An arginine near the end of the target chain is where I'd like you to look first, because it holds out a positive charge beside a leucine, at the edge of a mostly greasy patch. A binder that lands here has to satisfy both characters at once. The target is NEDD8, a small ubiquitin-like protein that cells attach to cullins to switch on a family of ubiquitin ligases.

Here is the NEDD8 chain: MLIKVKTLTGKEIEIDIDPTDKIQRIKERVEEKEGIPPSQQRLIFGGKQMGDDKPASEYSIEGGSVLHLVLALRGGL

And here is the starting binder, a nanobody: QVQLQESGGGLVQAGGSLRLSCVASGRTSSDLIMVWFRQAPGKERKFVAAIDDDVTGYAESVKGRFTISRDNAKNTVHLQMNSLKPEDTAVYYCHSHNPFTFEGYWGKGTQVTVSS

Residues are numbered sequentially along each chain as shown, so the nanobody numbers don't follow an antibody scheme. Everything I say about structure and binding is what a prediction model expects, not something measured, and real binding may differ.

That arginine is Arg74, and its neighbour is Leu73. In the starting model, the binder's CDR2 reaches them: Asp52, Asp53 and Asp54 form salt bridges with Arg74, while Ala50 and Val55 pack against Leu73. CDR1 places Ile33 and Val35 on the target's Leu71. CDR3 covers the greasy patch, with His97 on Leu8, Val70 and Leu71, Pro99 on Val70, and Phe102 on His68 and Val70. The framework helps too: Glu44 pairs with the target's Lys11, and Phe47 lies along Gly35, Ile36 and Pro37.

The first mutant is Ala50→Asp/Asp52→Ile, two substitutions in CDR2. It ranks far worse, so the start is kept. Before the change, Ala50 rests on Leu73, and Asp52 holds Arg74 through a salt bridge and a backbone hydrogen bond. Afterwards the model can't place the binder with confidence, so no new contacts can be read. A likely reason is that the pair puts a charge where the target is greasy and a greasy chain where it is charged, though the two effects can't be separated.

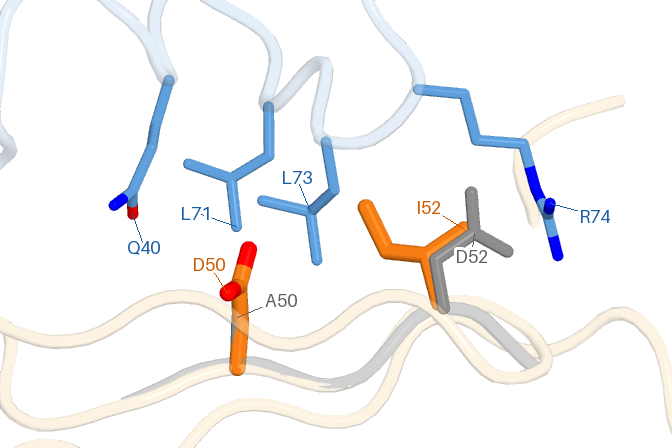
Ala50→Asp and Asp52→Ile laid onto the earlier design's pose, with old side chains in gray, new ones in orange, and the target's Gln40, Leu71, Leu73 and Arg74 in blue. Dashes in these pictures mark polar contacts in a single prediction; the discussion ignores those that don't recur across predictions.

Next comes Val55→Thr/Phe102→Ile, one substitution in CDR2 and one in CDR3. The calculation strongly disfavors it, and we stay with the starting design. Val55 had been packing on Leu73 and Arg74, and Phe102 on His68 and Val70; neither new residue has a reliable position in the model. Threonine is close to valine in size but more polar, which may suit Leu73 less well. How much of the loss belongs to Phe102→Ile is unknown.

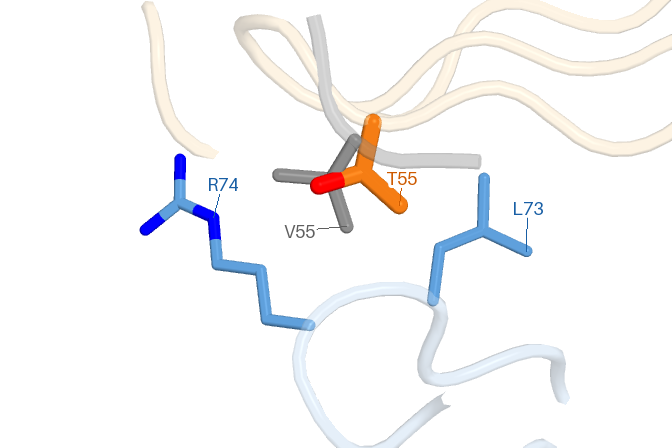
The Val55→Thr substitution near the target's Leu73 and Arg74.

The same CDR2 position returns in Val55→Ile/Pro99→Glu. This mutant also ranks far worse and is dropped. Isoleucine keeps the greasy character of Val55, whereas glutamate replaces a proline that packs on the target's Val70. The binding pose is again uncertain. Placing a negative charge against Val70 is a plausible cost, but the pairing leaves open whether the slightly larger Ile55 also hurts.

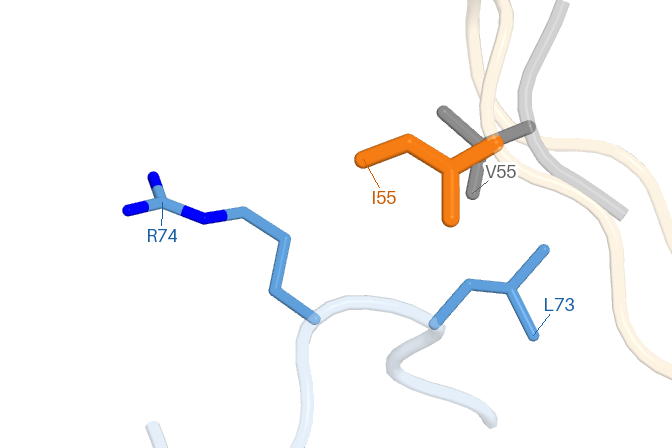
The Val55→Ile substitution beside Leu73 and Arg74 of the target.

Now Tyr58→Gln/Phe102→Met, at the end of CDR2 and in CDR3. The modelled interface improves, and both substitutions are carried forward. Residue 58 only grazes the target's Pro37 and Gln40, before and after. At position 102 there is more to see: Phe102 packed on His68 and Val70, and Met102 keeps both while adding Ile44. Methionine is long, flexible and greasy, which probably helps it follow this patch. The gain still belongs to the pair, since neither change was tested alone.

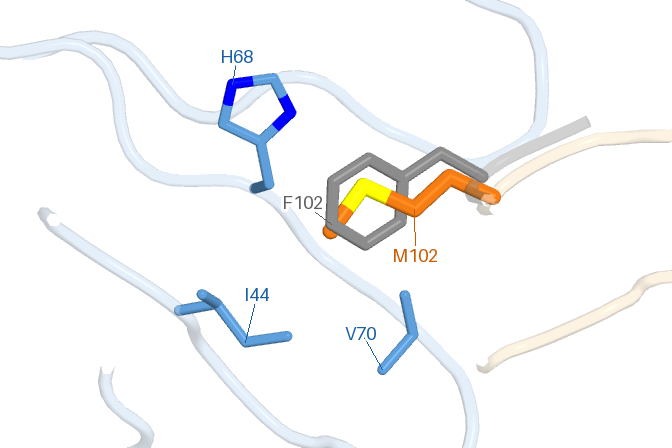
The Phe102→Met substitution against the target's Ile44, His68 and Val70.

On that background we try Gly57→Ser/Ala59→Gly, both in CDR2. This mutant ranks worse, and the best design so far stays in place. Ser57 actually gains a hydrogen bond with the target's Gln40 and packs on Gln40 and Leu73, where Gly57 had only light contact. Gly59 keeps a light touch on Gly35 but loses the one Ala59 had with Pro37. Meanwhile Asp52 gives up its backbone hydrogen bond to Arg74. One inference is that the new polar contact doesn't repay what is lost around it.

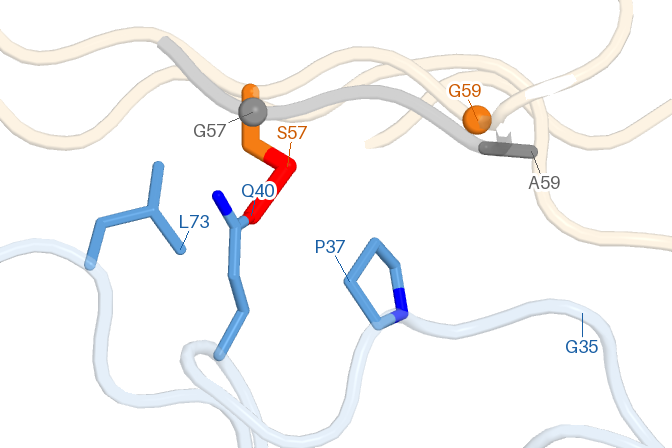
Gly57→Ser and Ala59→Gly, shown with the target's Gly35, Pro37, Gln40 and Leu73.

Consider Ala50→Ser/Thr56→Asn, again in CDR2. It ranks about the same, so neither substitution is adopted. Ser50 keeps the packing on Leu73 and adds a hydrogen bond with Gln40. Asn56, like Thr56, only skims Leu73. Against that gain, the binder's Val35 no longer packs on Leu71, and Asp52 loses its backbone hydrogen bond to Arg74. Gains and losses may roughly cancel, which would fit the level result.

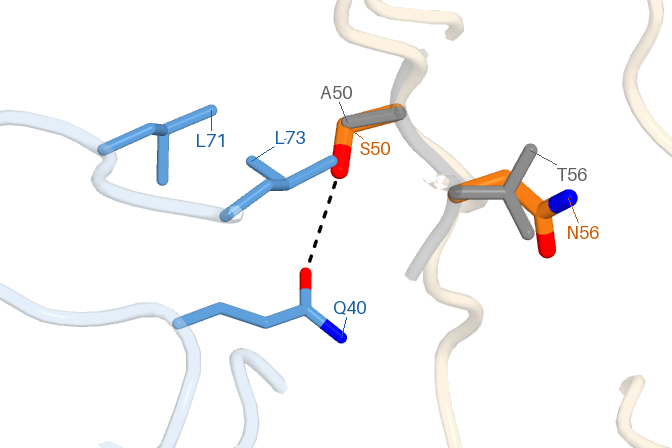
Ala50→Ser and Thr56→Asn near Gln40, Leu71 and Leu73 of the target.

Position 50 comes up once more, in Ala50→Pro/Ala59→Thr. The calculation favors this mutant, and it becomes the best design so far. Pro50 still packs on Leu73, as Ala50 did. Thr59 does something new: its side chain hydrogen-bonds to the backbone of Gly35, where Ala59 made only passing contact. Phe47 gains packing on Leu71 while Val35 loses it, and Glu44 is no longer close to the target's Glu34, a like charge. The polar group on threonine offers a sensible partial reason, but the share due to proline isn't isolated.

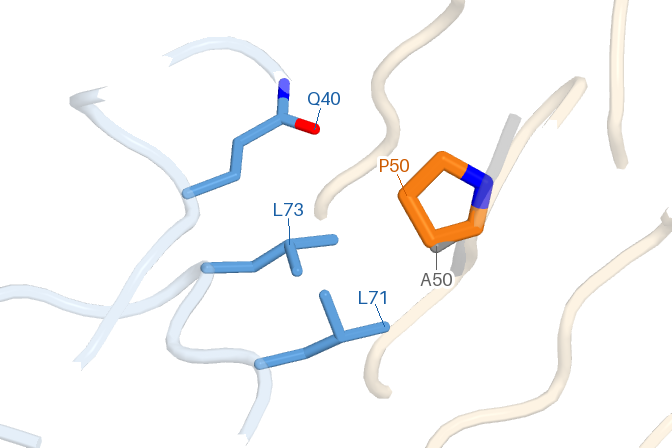
The Ala50→Pro substitution near the target's Gln40, Leu71 and Leu73.

What about Ile33→Lys/Pro50→Leu, which joins CDR1 and CDR2? It ranks far worse and isn't kept. In the best design so far, Ile33 packs on both Leu71 and Leu73, and Pro50 on Leu73. With the two substitutions in, the model loses confidence in where the binder sits. Lysine brings a positive charge to a spot surrounded by leucines, a likely penalty. Leu50 stays greasy, so its own effect is harder to guess.

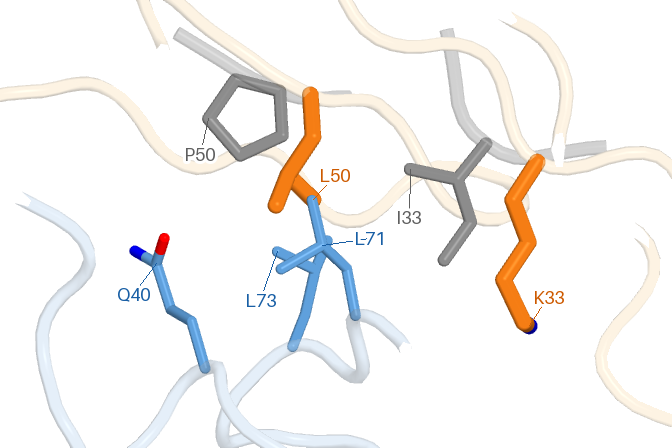
Ile33→Lys and Pro50→Leu near the target's Gln40, Leu71 and Leu73.

With Thr56→Tyr/Gln58→Leu, we change two CDR2 residues that sit at the rim. The mutant is expected to reduce affinity sharply, and the previous design stands. Thr56 merely brushes Leu73, and Gln58 does the same with Pro37 and Gln40, so there was little contact to lose. Yet no dependable pose survives. Tyrosine's bulk might be hard to fit, but the contacts alone don't explain so large a drop.

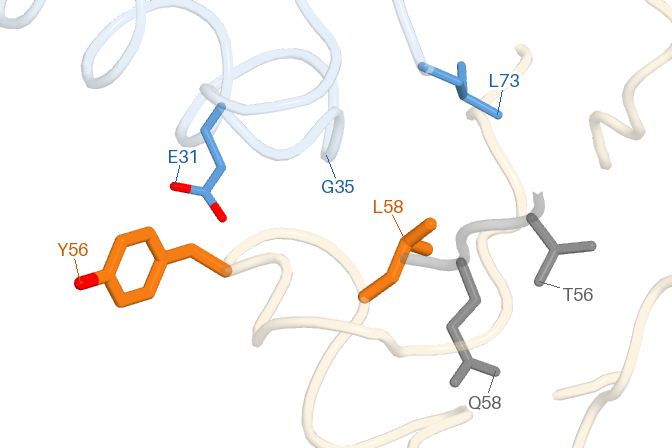
Thr56→Tyr and Gln58→Leu laid onto the earlier design's pose, with Glu31, Gly35 and Leu73 of the target.

The following mutant is Thr56→Ile/Phe100→Leu, spanning CDR2 and CDR3. It too ranks far worse and is set aside. Thr56 has its slight contact with Leu73; Phe100 has no steady contact with the target at all. The predicted complex becomes unreliable even so. Perhaps Phe100 supports the binder's own loop, where a smaller side chain would leave a gap, but the interface contacts can't confirm that.

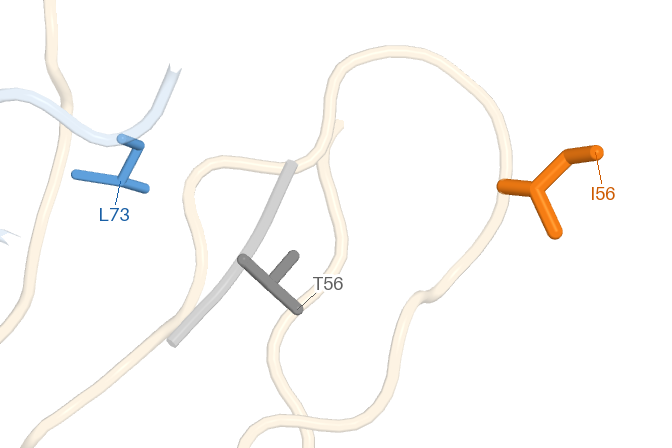
The Thr56→Ile substitution laid onto the earlier design's pose, next to the target's Leu73.

Ile51→Val/Val55→Phe stays within CDR2. The modelled interface deteriorates badly, and nothing is carried over. Ile51 only lightly meets Leu73, while Val55 packs on it properly. Phenylalanine keeps the greasy character but is much larger than valine, so crowding is a reasonable suspicion. With no trustworthy pose for the mutant, and with Ile51 shortened at the same time, it remains a suspicion.

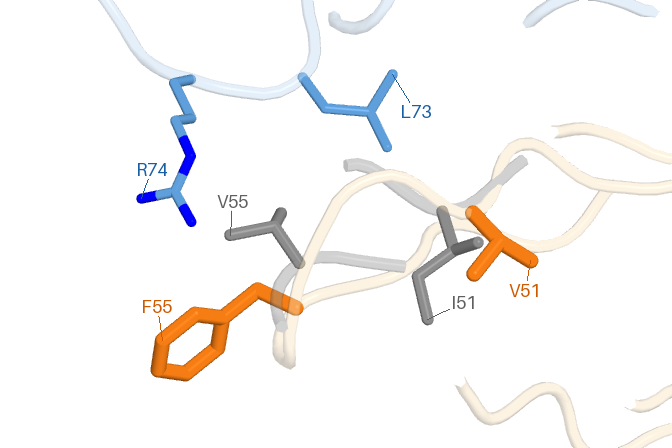
Ile51→Val and Val55→Phe laid onto the earlier design's pose, with the target's Leu73 and Arg74.

Here is Thr59→Arg/Phe100→Ile, one substitution in CDR2 and one in CDR3. It ranks far worse, and Thr59 and Phe100 remain. Thr59 was holding the backbone of Gly35 through its side chain; Phe100, again, was not steadily touching NEDD8. The model gives no firm placement for either replacement. Arginine is far larger than threonine and may not fit the same space, though Phe100→Ile could be just as responsible.

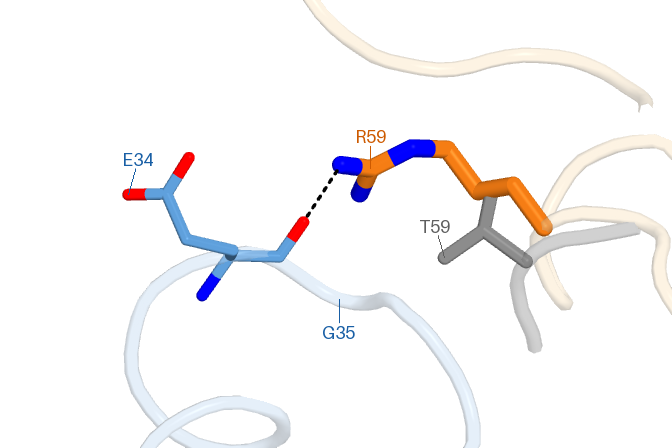
The Thr59→Arg substitution near Glu34 and Gly35 of the target.

Then we have Gln58→Tyr/His95→Met, where position 58 goes back to its original tyrosine and a CDR3 histidine is replaced. This mutant ranks better, and both changes enter the best design so far. Tyr58 makes the same faint contact with Pro37 and Gln40 that Gln58 made. His95 had barely reached the target's Leu8, whereas Met95 packs on it. A greasy side chain meeting a leucine is a natural explanation, although Tyr58 may contribute in ways these contacts don't show.

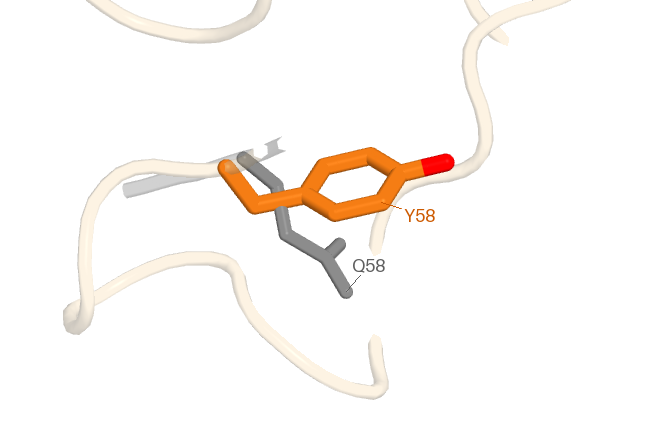
The Gln58→Tyr substitution, with no target residue close enough to be drawn.

Pro50→Val/Thr59→Asn revisits two CDR2 positions. The calculation disfavors it heavily, so Pro50 and Thr59 are retained. This time the pose can be read. Val50 leaves Leu73 and packs on Gln40 and Leu71 instead. Asn59 loses the hydrogen bond to the backbone of Gly35, keeping just light contact there and with Glu34. Elsewhere, Asp52 loses its salt bridge with Arg74 and Phe47 its packing on Leu71. Lys46 does move away from the like-charged Lys11, but that relief evidently isn't enough. The broken salt bridge is a likely part of the cost.

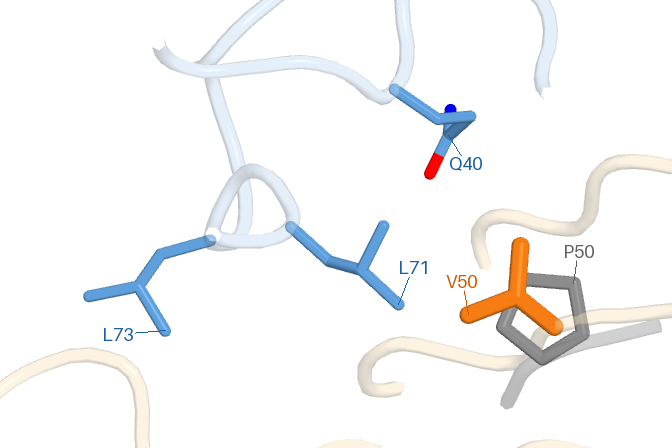
The Pro50→Val substitution with Gln40, Leu71 and Leu73 of the target.

In Ile33→Val/Asp52→Leu, a CDR1 residue is trimmed and a CDR2 charge removed. The mutant ranks worse, and the best design so far is unchanged. Val33 still packs on Leu73 but no longer on Leu71. Leu52 also keeps Leu73, yet loses Arg74 and the salt bridge with it. Thr56 gains a backbone hydrogen bond to Gln40. A greasy leucine can't answer the arginine's charge, which probably weakens the modelled interaction, alongside the shorter reach of Val33.

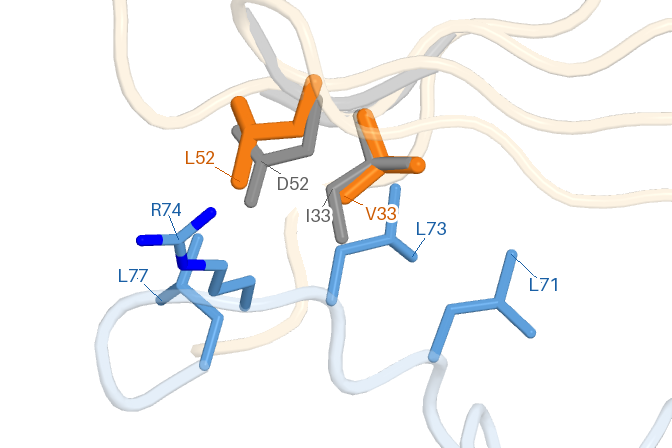
Ile33→Val and Asp52→Leu near the target's Leu71, Leu73, Arg74 and Leu77.

Ile33→Thr/His97→Ser touches CDR1 and CDR3 together. It ranks far worse and is discarded. Ile33 covers Leu71 and Leu73. His97 packs on Leu8, Val70 and Leu71, and its side chain hydrogen-bonds to the backbone of Leu71. Neither replacement is placed with confidence. Both are smaller and polar, so lost greasy contact is the simplest inference, without telling us which one matters more.

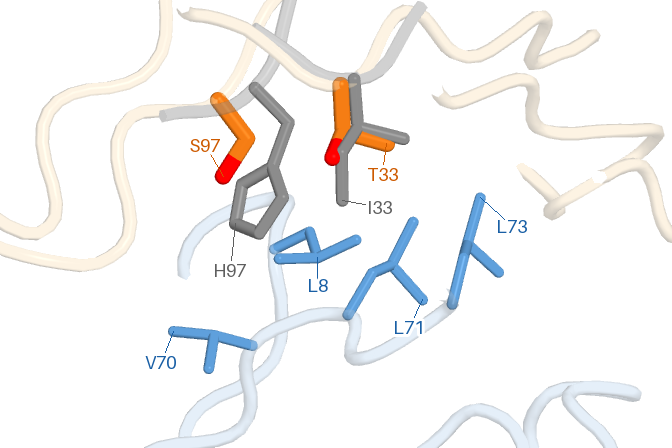
Ile33→Thr and His97→Ser near Leu8, Val70, Leu71 and Leu73 of the target.

Back in CDR2, the mutant is Gly57→Ser/Tyr58→Leu. A large drop in rank follows, and neither substitution is kept. Gly57 sits lightly against Gln40 and Leu73, and Tyr58 against Pro37 and Gln40. Once both change, the model no longer commits to a pose. Such slight contacts don't account for the size of the effect, and I'd rather leave it unexplained than invent a cause.

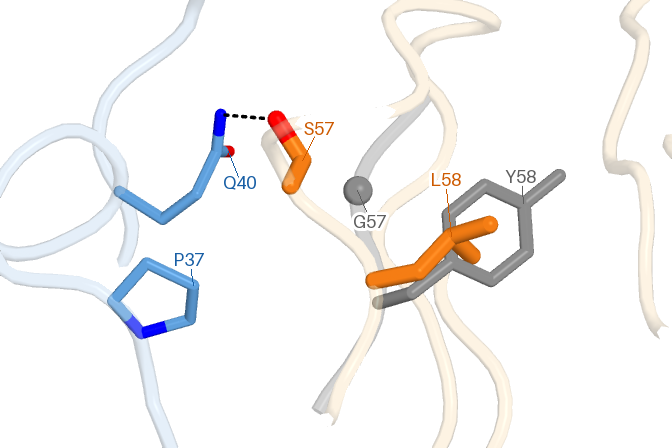
Gly57→Ser and Tyr58→Leu near the target's Pro37 and Gln40.

Asp53→Gly/Thr56→Leu takes a charge out of CDR2 and adds a greasy chain. It is expected to reduce affinity greatly, so the design before it holds. Asp53 had a salt bridge with Arg74; Gly53 has no steady contact. Leu56 grazes Gln40 but not Leu73, and both Pro50 and Val55 lose their packing on Leu73. Some contacts do appear: Asp52's side chain hydrogen-bonds to the backbone of Arg74, and Pro99 and Phe100 pack on Leu73. The missing negative charge opposite Arg74 is a fair partial reason for the decline.

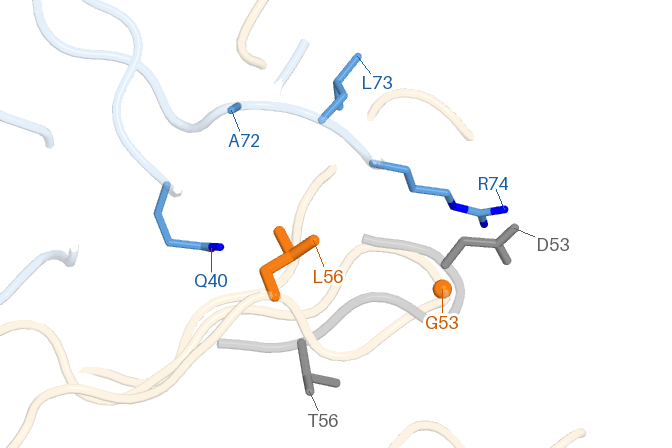
Asp53→Gly and Thr56→Leu near Gln40, Ala72, Leu73 and Arg74 of the target.

And now Asp53→Gln/His97→Phe, in CDR2 and CDR3. This mutant ranks far worse, leaving the best design so far as it was. Gln53 still packs on Arg74, but without a charge it can't form the salt bridge. Phe97 stays on Leu8 and Val70, yet loses Leu71 along with the hydrogen bond to its backbone. Pro99 also comes off Val70. Phenylalanine has no polar side-chain group to replace that bond, which likely contributes.

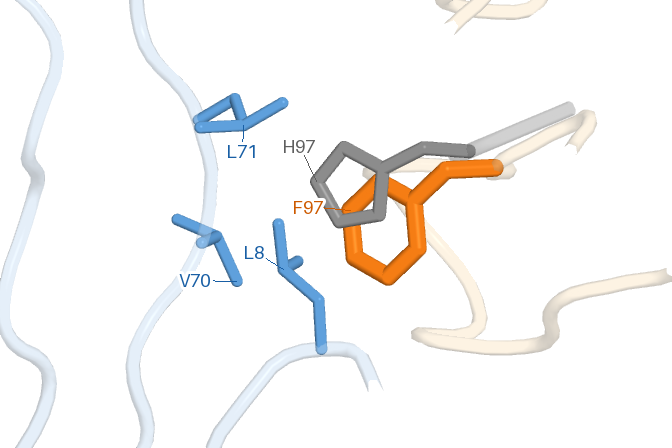
The His97→Phe substitution near the target's Leu8, Val70 and Leu71.

That was the last mutant, so the overall best is the one built up through Phe102→Met, Ala50→Pro/Ala59→Thr and His95→Met, with tyrosine restored at position 58. It ranks far better than the start, and its modelled interface is confident.

The final design reads: QVQLQESGGGLVQAGGSLRLSCVASGRTSSDLIMVWFRQAPGKERKFVAPIDDDVTGYTESVKGRFTISRDNAKNTVHLQMNSLKPEDTAVYYCMSHNPFTMEGYWGKGTQVTVSS

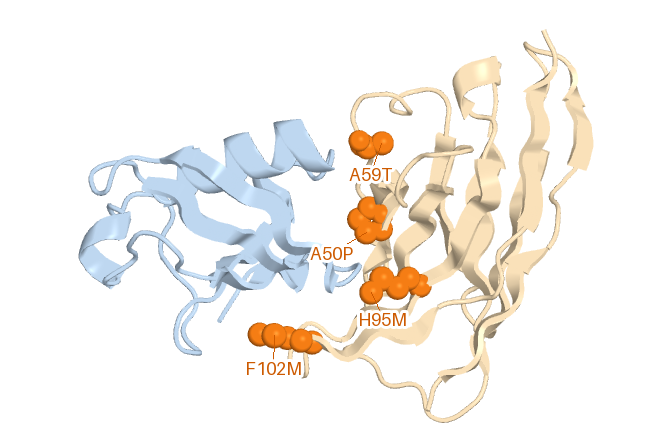
The whole final complex, with NEDD8 in pale blue, the binder in pale orange, and the side chains that differ from the start as orange spheres.

So what does this face of NEDD8 want from a binder? Around Arg74, the predictions favor negative charge. Asp52 and Asp53 both make salt bridges there, and every mutant that replaced either one with an uncharged residue ranked worse or far worse, always with a second change alongside.

Around Leu71 and Leu73, they favor compact, greasy side chains. Ile33 did better than valine, threonine or lysine, and Val55 better than threonine, isoleucine or phenylalanine, though each was tested in a pair. Position 50 accepts proline, and serine in place of alanine was neutral; the mutants carrying aspartate, leucine or valine there fell far behind.

Over the patch of Leu8, Ile44, His68 and Val70, methionine at 95 and 102 accompanies the gains, while His97 seems worth keeping for both its packing and its hydrogen bond to Leu71. Thr59 suits the backbone of Gly35, and the mutants with glycine, asparagine or arginine at that position all lost ground.

What to avoid, then, is charge pressed against the leucines and valine, loss of the aspartates facing Arg74, and casual changes at Thr56 or Phe100. Those two touch the target little or not at all, yet most mutants that altered them ranked far worse, for reasons the contacts don't reveal. A quiet position in the interface, in other words, isn't necessarily a free one.